Target: ribosomal protein S18 acetylase RimI-like enzyme from Actinomycetes.

Target sequence: MQRIRPLTATDLETPTFLALLREAAGQSDAELKRLIAEALPRLENTGIVQDGEVLAFVSFSSDAAGTTIEYLAVDESQRGRNLGTALIRHVCERYPSLPVVAETDDDAVGFYRRLGFDVSPAPTDARWPDRRRYRCVLPALSEG

Starting antibody Fv, numbered sequentially along each chain: VH: EVQLVESGGGLIQPGGSLRLSCVVSGFILDFDNMSWIRQAPGKGLEWVSVIMIIDRLNYADSVKGRFTISRDSSQNTLYLQMNSLRAEDTAVYYCAREDFDFSAWGQGTLVTVSS VL: DIQMTQSPSPLSASVGDRVTITCQASQDIFKFLNWYQQKPGKAPKLLIHDATNLQAGVPSRFSGSGSGTDFTFTISSLQPEDIATYYCQQDYNSRVTFGGGTKVEIK

Computed backbone of the complex, before any changes:
Amino acid sequence: MQRIRPLTATDLETPTFLALLREAAGQSDAELKRLIAEALPRLENTGIVQDGEVLAFVSFSSDAAGTTIEYLAVDESQRGRNLGTALIRHVCERYPSLPVVAETDDDAVGFYRRLGFDVSPAPTDARWPDRRRYRCVLPALSEG
Amino acid sequence: EVQLVESGGGLIQPGGSLRLSCVVSGFILDFDNMSWIRQAPGKGLEWVSVIMIIDRLNYADSVKGRFTISRDSSQNTLYLQMNSLRAEDTAVYYCAREDFDFSAWGQGTLVTVSS
Amino acid sequence: DIQMTQSPSPLSASVGDRVTITCQASQDIFKFLNWYQQKPGKAPKLLIHDATNLQAGVPSRFSGSGSGTDFTFTISSLQPEDIATYYCQQDYNSRVTFGGGTKVEIK
């Protein structure tokens, strides 16, 4: 049965996680090993895991100003099962008094917009100079 | 196959209350945004309310404070509680699933608010 | 709220004509504009999402273009079954709004 849980060091070394991280970060294998060793330990890394395989994950951090999503990816074979939505719900529930912020592109902005994120233009990312970028902000939960 | 079936419409006097239901099948209600959209006779489409999968709600200004959207996943049913009804609330009410935008709609239920 | 202004309304055309409907948003909504077809007595049907993307099963004579504030919906060769009212709709934010609709009729 699928379950949302913190990813362990063992999970971060699996081939399925490496494939997801490559998709989310868009970097070489050498850079991915560096991210795992240096960047991810500073983040909260939560995944949906089934039979030892990471099907989806989110990496995020929080401070007084808000929660920032650094990476989010869903295995291509699992798309249409709302796994990304479940991870965002988890992030919101983890720090419910903080806004949630992400930056994304034309391919993913619809996902955030559907979840109620306010969308605005973001600066071009040097890694993808021809792609439109969006800053997505989900305001902190107020009275419902 | 995705199906949405509205019910609960009818004739009611101004100031009355009515609860609409939308029974769904073919998808998991809690994993999609769900909206109510209405259309007055001979008029265009008007969005009424949304319930989002991250437990957020929004309402058109014309109904805020009078209408309440909710869902019961155990019954695969979306609700619209309509209180303090006015003549201008007369419309066919549709429920709609947000998959990409409003790609799946019910056939609608007519609410008539008249003396 | 974001106002959507649709024109013309109504529109009369002959079978085989190219039909063009425009939609203008009161602010930049990027690509977040959808087009719907509604036949009498029926629920609306989504034809085009995100300004240009045709839904599966929708005939290729339907197309959309534009971004920002100005959008266009085109039927390249009007067929009898295309008699309907067409609506644009922005979903840039959760407070969705629709255009006033364009009723397309045969001359």

All structures and effects on binding here are computational predictions, not measurements.

## Heavy 98 and light 92

Is heavy E98W/light Y92W worth making?

Prediction: Probably not; binding is expected to fall below that of the starting design, our baseline.

Heavy E98 only grazes target R114, while light Y92 rests against target V119 and hydrogen-bonds to its backbone. With both tryptophans, the complex cannot be modelled reliably, and either could be responsible.

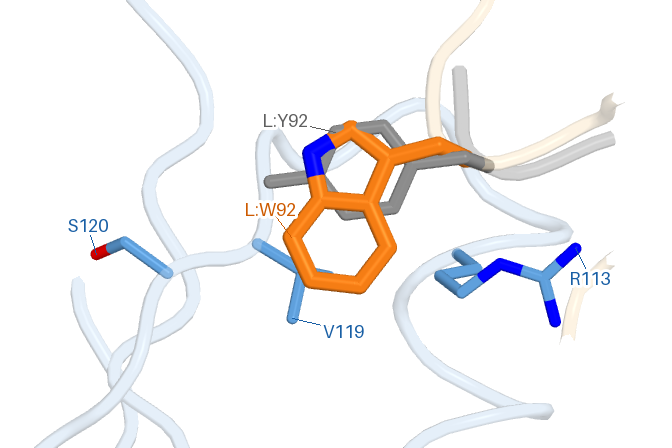
Light Y92W near target R113, V119 and S120, with the old side chain gray, the new one orange and the target blue. Only one of the repeated predictions is pictured each time, with dashes for its possible hydrogen bonds; the text follows the consensus of the predictions, so the two can differ.

## Heavy 52 and 101

How would heavy M52D/D101W change the interaction?

Prediction: It would weaken it sharply.

Heavy M52 lies against target G116, and heavy D101 has no consistent partner. The variant has no dependable docking. Burying aspartate's charge where methionine sat may be costly, though this pair cannot isolate that effect.

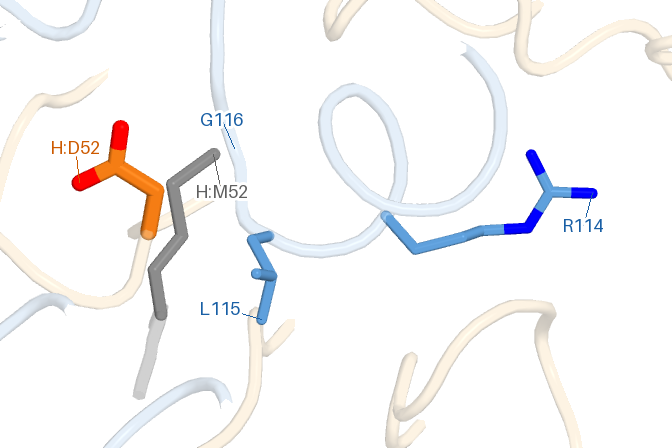
Heavy M52D beside target R114, L115 and G116.

## Heavy 101 and light 32

In what direction, if any, would heavy D101W/light F32W move binding?

Prediction: Downward.

Light F32 sits against target V109 and R113, where a larger ring might not fit. The variant's placement is uncertain, however, and heavy D101W could equally be the cause.

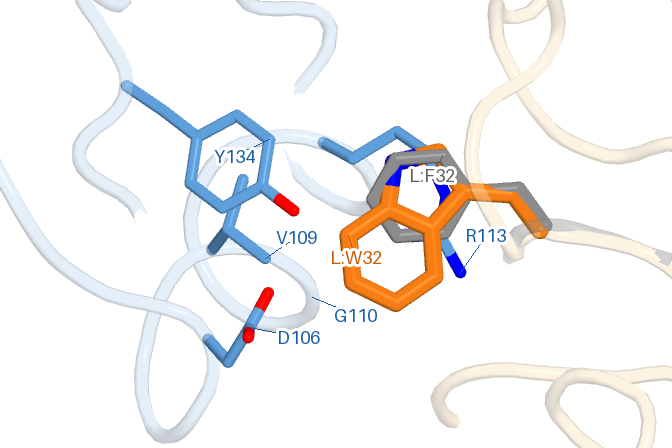
Light F32W, laid onto the baseline pose, near target V109, R113 and Y134.

## Light 92

Would light Y92W alone count as affinity maturation?

Prediction: No, it erodes affinity.

Tyrosine's contacts with target V119 give way to an unreliable model, suggesting that tryptophan is too bulky here. This substitution could therefore account for the first variant's decline.

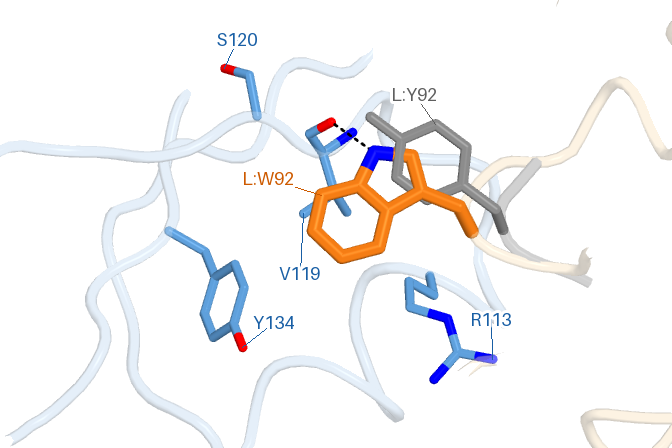
Light Y92W near target R113, V119, S120 and Y134.

## Heavy 52 and light 30

Is heavy M52W/light F30M worth a try?

Prediction: Probably, yes. A gain in binding is expected.

Where methionine met only target G116, heavy W52 spreads across R114, L115 and G116. Light M30 keeps phenylalanine's contacts with target P121 and Y134 and adds S120. The broader packing seems to outweigh a lost salt bridge between light D91 and target R113. Neither substitution can claim sole credit, and both enter the baseline.

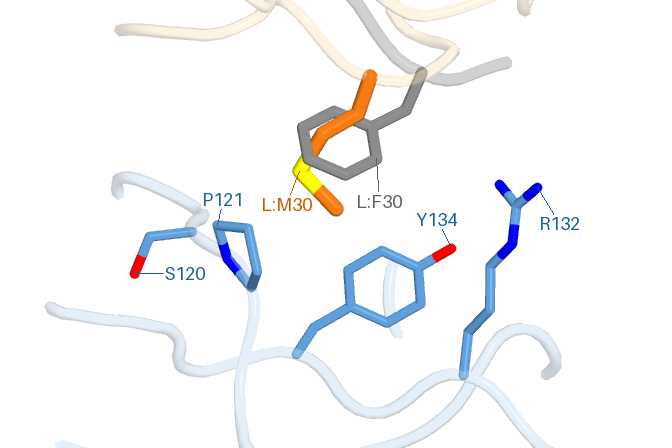
Light F30M among target S120, P121, R132 and Y134.

## Heavy 56

What would heavy R56V do to the interaction?

Prediction: It would weaken it greatly.

Heavy R56 lies along target L138 and L141 and hydrogen-bonds to the P139 backbone. Valine has neither that reach nor a side-chain donor, which may explain why no convincing complex emerges.

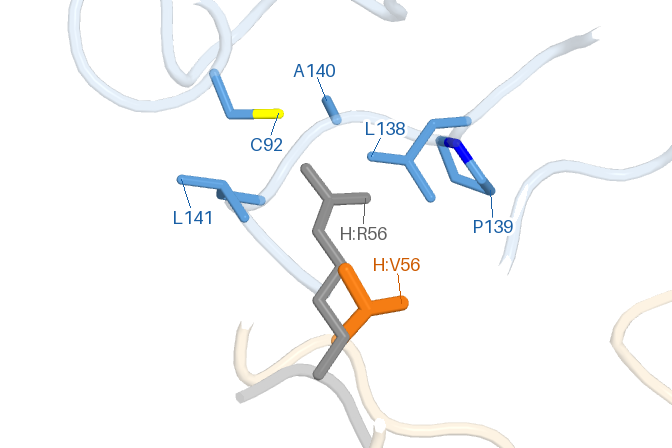
Heavy R56V beside target L138, P139 and L141.

## Heavy 52 and light 91

Which way would heavy W52N/light D91Y move binding?

Prediction: Steeply downward.

Asparagine gives up the broad ring covering target R114 to G116. Tyrosine puts bulk at light 91, whose backbone hydrogen-bonds to target R113. Either could account for the uncertain docking.

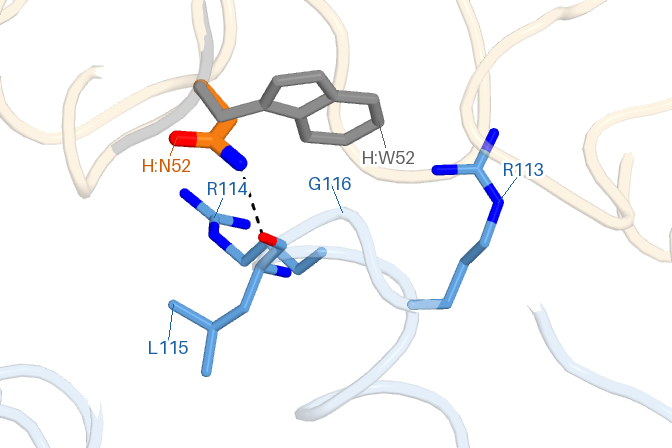
Heavy W52N near target R114, L115 and G116.

## Light 94

Is light S94N an affinity-maturing change?

Prediction: No, affinity stays about flat.

Serine's backbone hydrogen bond to target D118 is exchanged for one from asparagine to R113. Light K31 gains a bond to the target D106 backbone, while heavy I54 and R56 lose touch with target L115 and L141, respectively. The trades appear to cancel, and the baseline keeps serine.

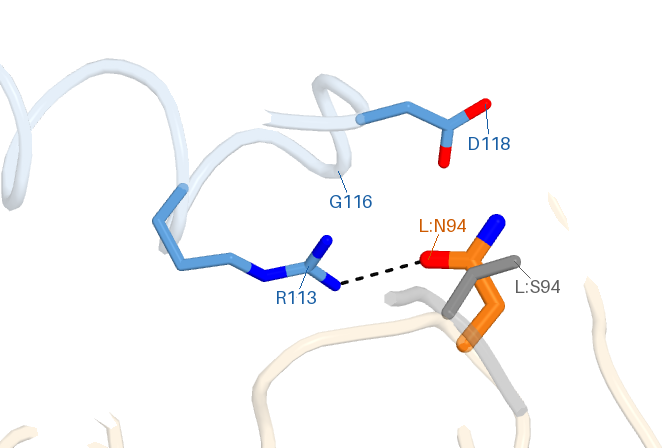
Light S94N near target R113, G116 and D118.

## Heavy 55 and 56

Would heavy D55E/R56Y be worthwhile?

Prediction: Probably not; binding is expected to drop sharply.

In the baseline, heavy D55 forms a salt bridge with target R89. Glutamate preserves the charge, but tyrosine may be unable to copy arginine's hold on target L138, P139 and L141. The model is unreliable, and losing R56 is the likelier cause, given the R56V result.

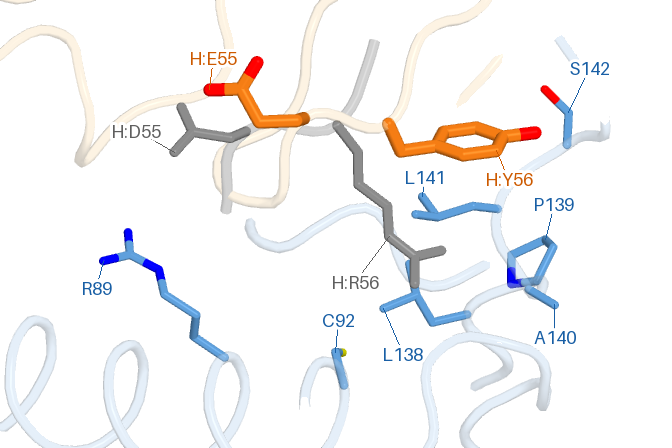
Heavy D55E/R56Y near target R89, L138, P139 and L141.

## Heavy 54

How would heavy I54L affect the interaction?

Prediction: It likely wouldn't change it much.

Isoleucine nestles against target L115 and L138, whereas leucine leans on R89. This spot seems to tolerate either hydrophobic shape. The baseline retains isoleucine.

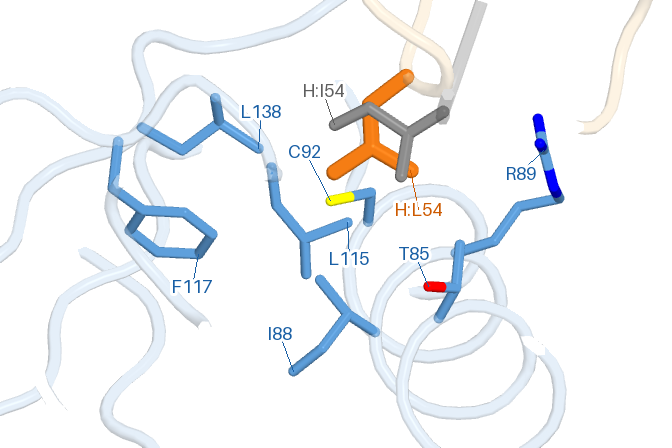
Heavy I54L among target R89, L115 and L138.

## Heavy 52

Where would heavy W52E take binding?

Prediction: Far downward.

Replacing the ring over target R114, L115 and G116 leaves no trustworthy pose, even though glutamate might seem a good partner for the nearby arginines. Along with the aspartate and asparagine variants, this suggests that the patch prefers a large nonpolar surface.

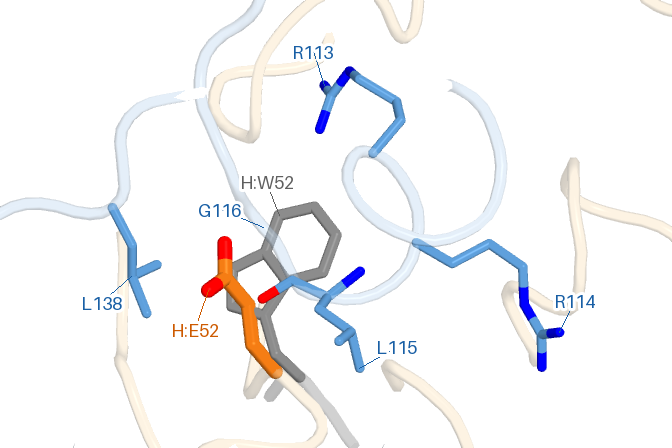
Heavy W52E, laid onto the baseline pose, near target R113, R114, L115 and G116.

## Heavy 33

Would heavy N33D mature affinity?

Prediction: No, it lowers affinity.

Asparagine hydrogen-bonds to the target R114 backbone. Aspartate merely rests against that residue, plausibly because its side chain cannot donate a hydrogen bond.

The pose also shifts. Heavy W52 trades packing against target R114 for a bond to its backbone. Heavy I53 leaves target T85 and R89 for I88, and heavy I54 reaches target C92. The new contacts apparently fail to compensate.

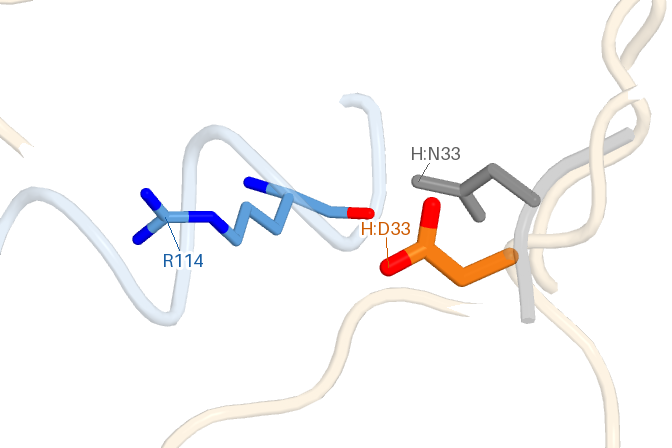
Heavy N33D beside target R114.

## Heavy 99

Is there a case for heavy D99G?

Prediction: Probably not; weaker binding is expected.

Heavy D99 makes a salt bridge with target R114, which glycine only brushes. Losing that charge pair is the simplest explanation, though a floppier CDR-H3 could contribute.

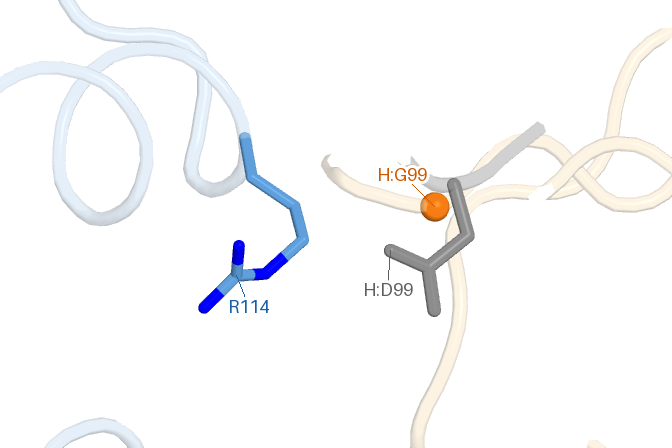
Heavy D99G beside target R114.

## Light 31 and 93

How would light K31Y/N93K alter the interaction?

Prediction: It would strengthen it.

Light 31 goes from skimming target D106 and V109 to skimming V109 and Y134. Light 93 loses a backbone hydrogen bond to target R113, with lysine lying loosely near R113, D118 and V119.

These faint contacts explain little. The benefit may come through neighboring light S94, which gains hydrogen bonds to target D118 and the G116 backbone. Both substitutions join the baseline.

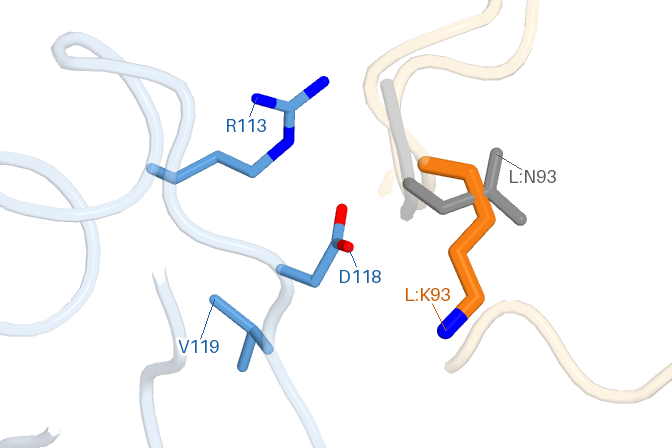
Light N93K near target R113, D118 and V119.

## Light 93

In what direction, if any, would light K93Q shift binding?

Prediction: Neither; it stays roughly put.

Of lysine's slight contacts, glutamine keeps only the one with target D118. A positive charge therefore seems unnecessary here, despite the acidic neighbor. Lysine stays in the baseline.

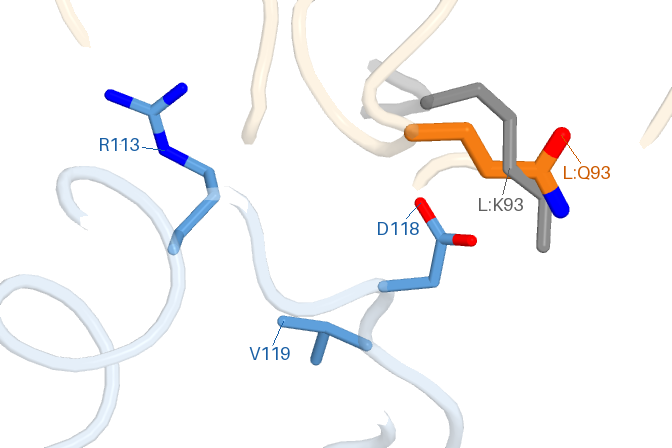
Light K93Q near target R113, D118 and V119.

## Heavy 55 and 56 again

Does heavy D55Q/R56V qualify as affinity-maturing?

Prediction: No, it erodes affinity severely.

Heavy D55 is only marginally in contact with target R89 in this baseline, while heavy R56 still holds target L138, P139 and L141. The variant cannot be placed with confidence. R56V did similar damage alone, so we learn little about glutamine.

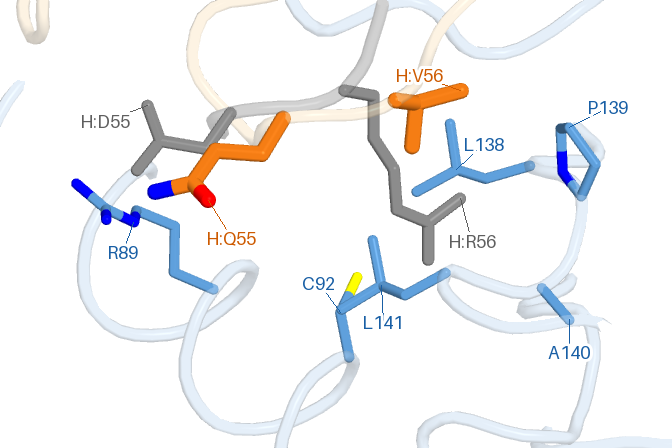
Heavy D55Q/R56V near target R89, L138, P139 and L141.

## Light 92 again

Is light Y92A worth making?

Prediction: Probably, yes. A large gain in binding is expected.

Tyrosine's packing against target V119 disappears, and alanine pairs with V119 backbone to backbone. Light M30 now reaches V119 too, heavy F100 settles against target R113, and heavy D99 regains a salt bridge with target R114 that had lapsed. Hydrogen bonds from light D91 to target R113 and from light S94 to target G116 are lost.

Since tryptophan hurt here, a reasonable inference is that less bulk lets the surrounding loops seat better. Alanine enters the baseline.

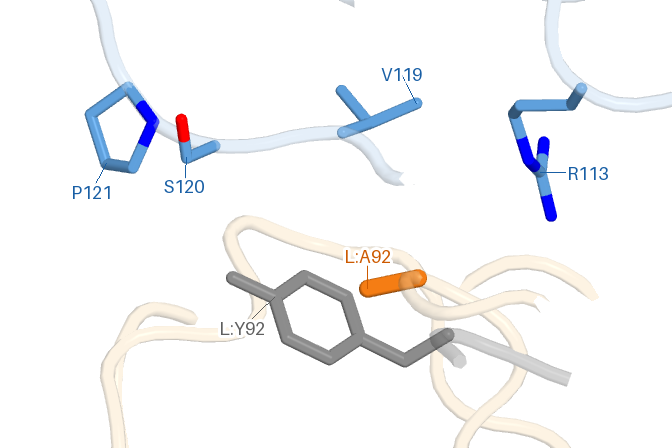
Light Y92A near target R113, V119, S120 and P121.

## What this target wants

The best design carries heavy M52W and light F30M/K31Y/Y92A/N93K. Its interface is modelled with confidence, and its predicted binding is far better than the starting design's.

Final sequence: VH: EVQLVESGGGLIQPGGSLRLSCVVSGFILDFDNMSWIRQAPGKGLEWVSVIWIIDRLNYADSVKGRFTISRDSSQNTLYLQMNSLRAEDTAVYYCAREDFDFSAWGQGTLVTVSS VL: DIQMTQSPSPLSASVGDRVTITCQASQDIMYFLNWYQQKPGKAPKLLIHDATNLQAGVPSRFSGSGSGTDFTFTISSLQPEDIATYYCQQDAKSRVTFGGGTKVEIK

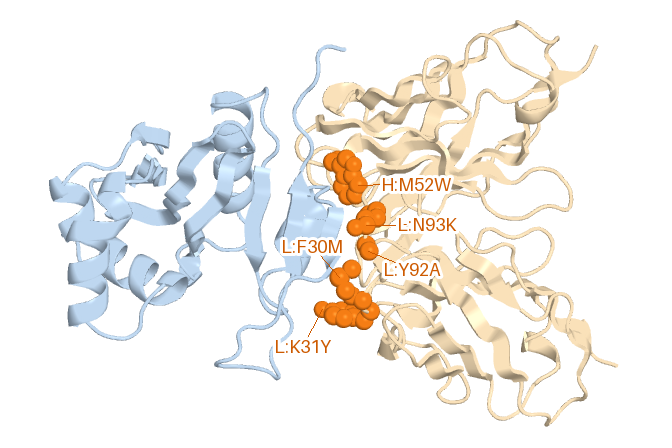
The final complex, with the target pale blue, the binder pale orange and side chains that differ from the start as orange spheres.

The predictions favor a binder centered on target R113 to V119. Acidic side chains meet the arginines: light D50 and D91 pair with R113, and heavy D99 with R114. Heavy F100 and light F32 add aromatic packing, and heavy N33 supplies a hydrogen bond to the R114 backbone.

In CDR-H2, they favor a large nonpolar residue at heavy 52, hydrophobic residues at 53 and 54 near target L115, and arginine at 56 to reach target L138, P139 and L141.

On the light chain, they favor a small residue at 92, backbone-bonded to target V119, with methionine at 30 covering target V119 to P121 and Y134. Light 93 and 94 tolerate the polar swaps tried.

The models argue against glutamate at heavy 52, aspartate at heavy 33, removing heavy R56 or D99, and tryptophan at light 92.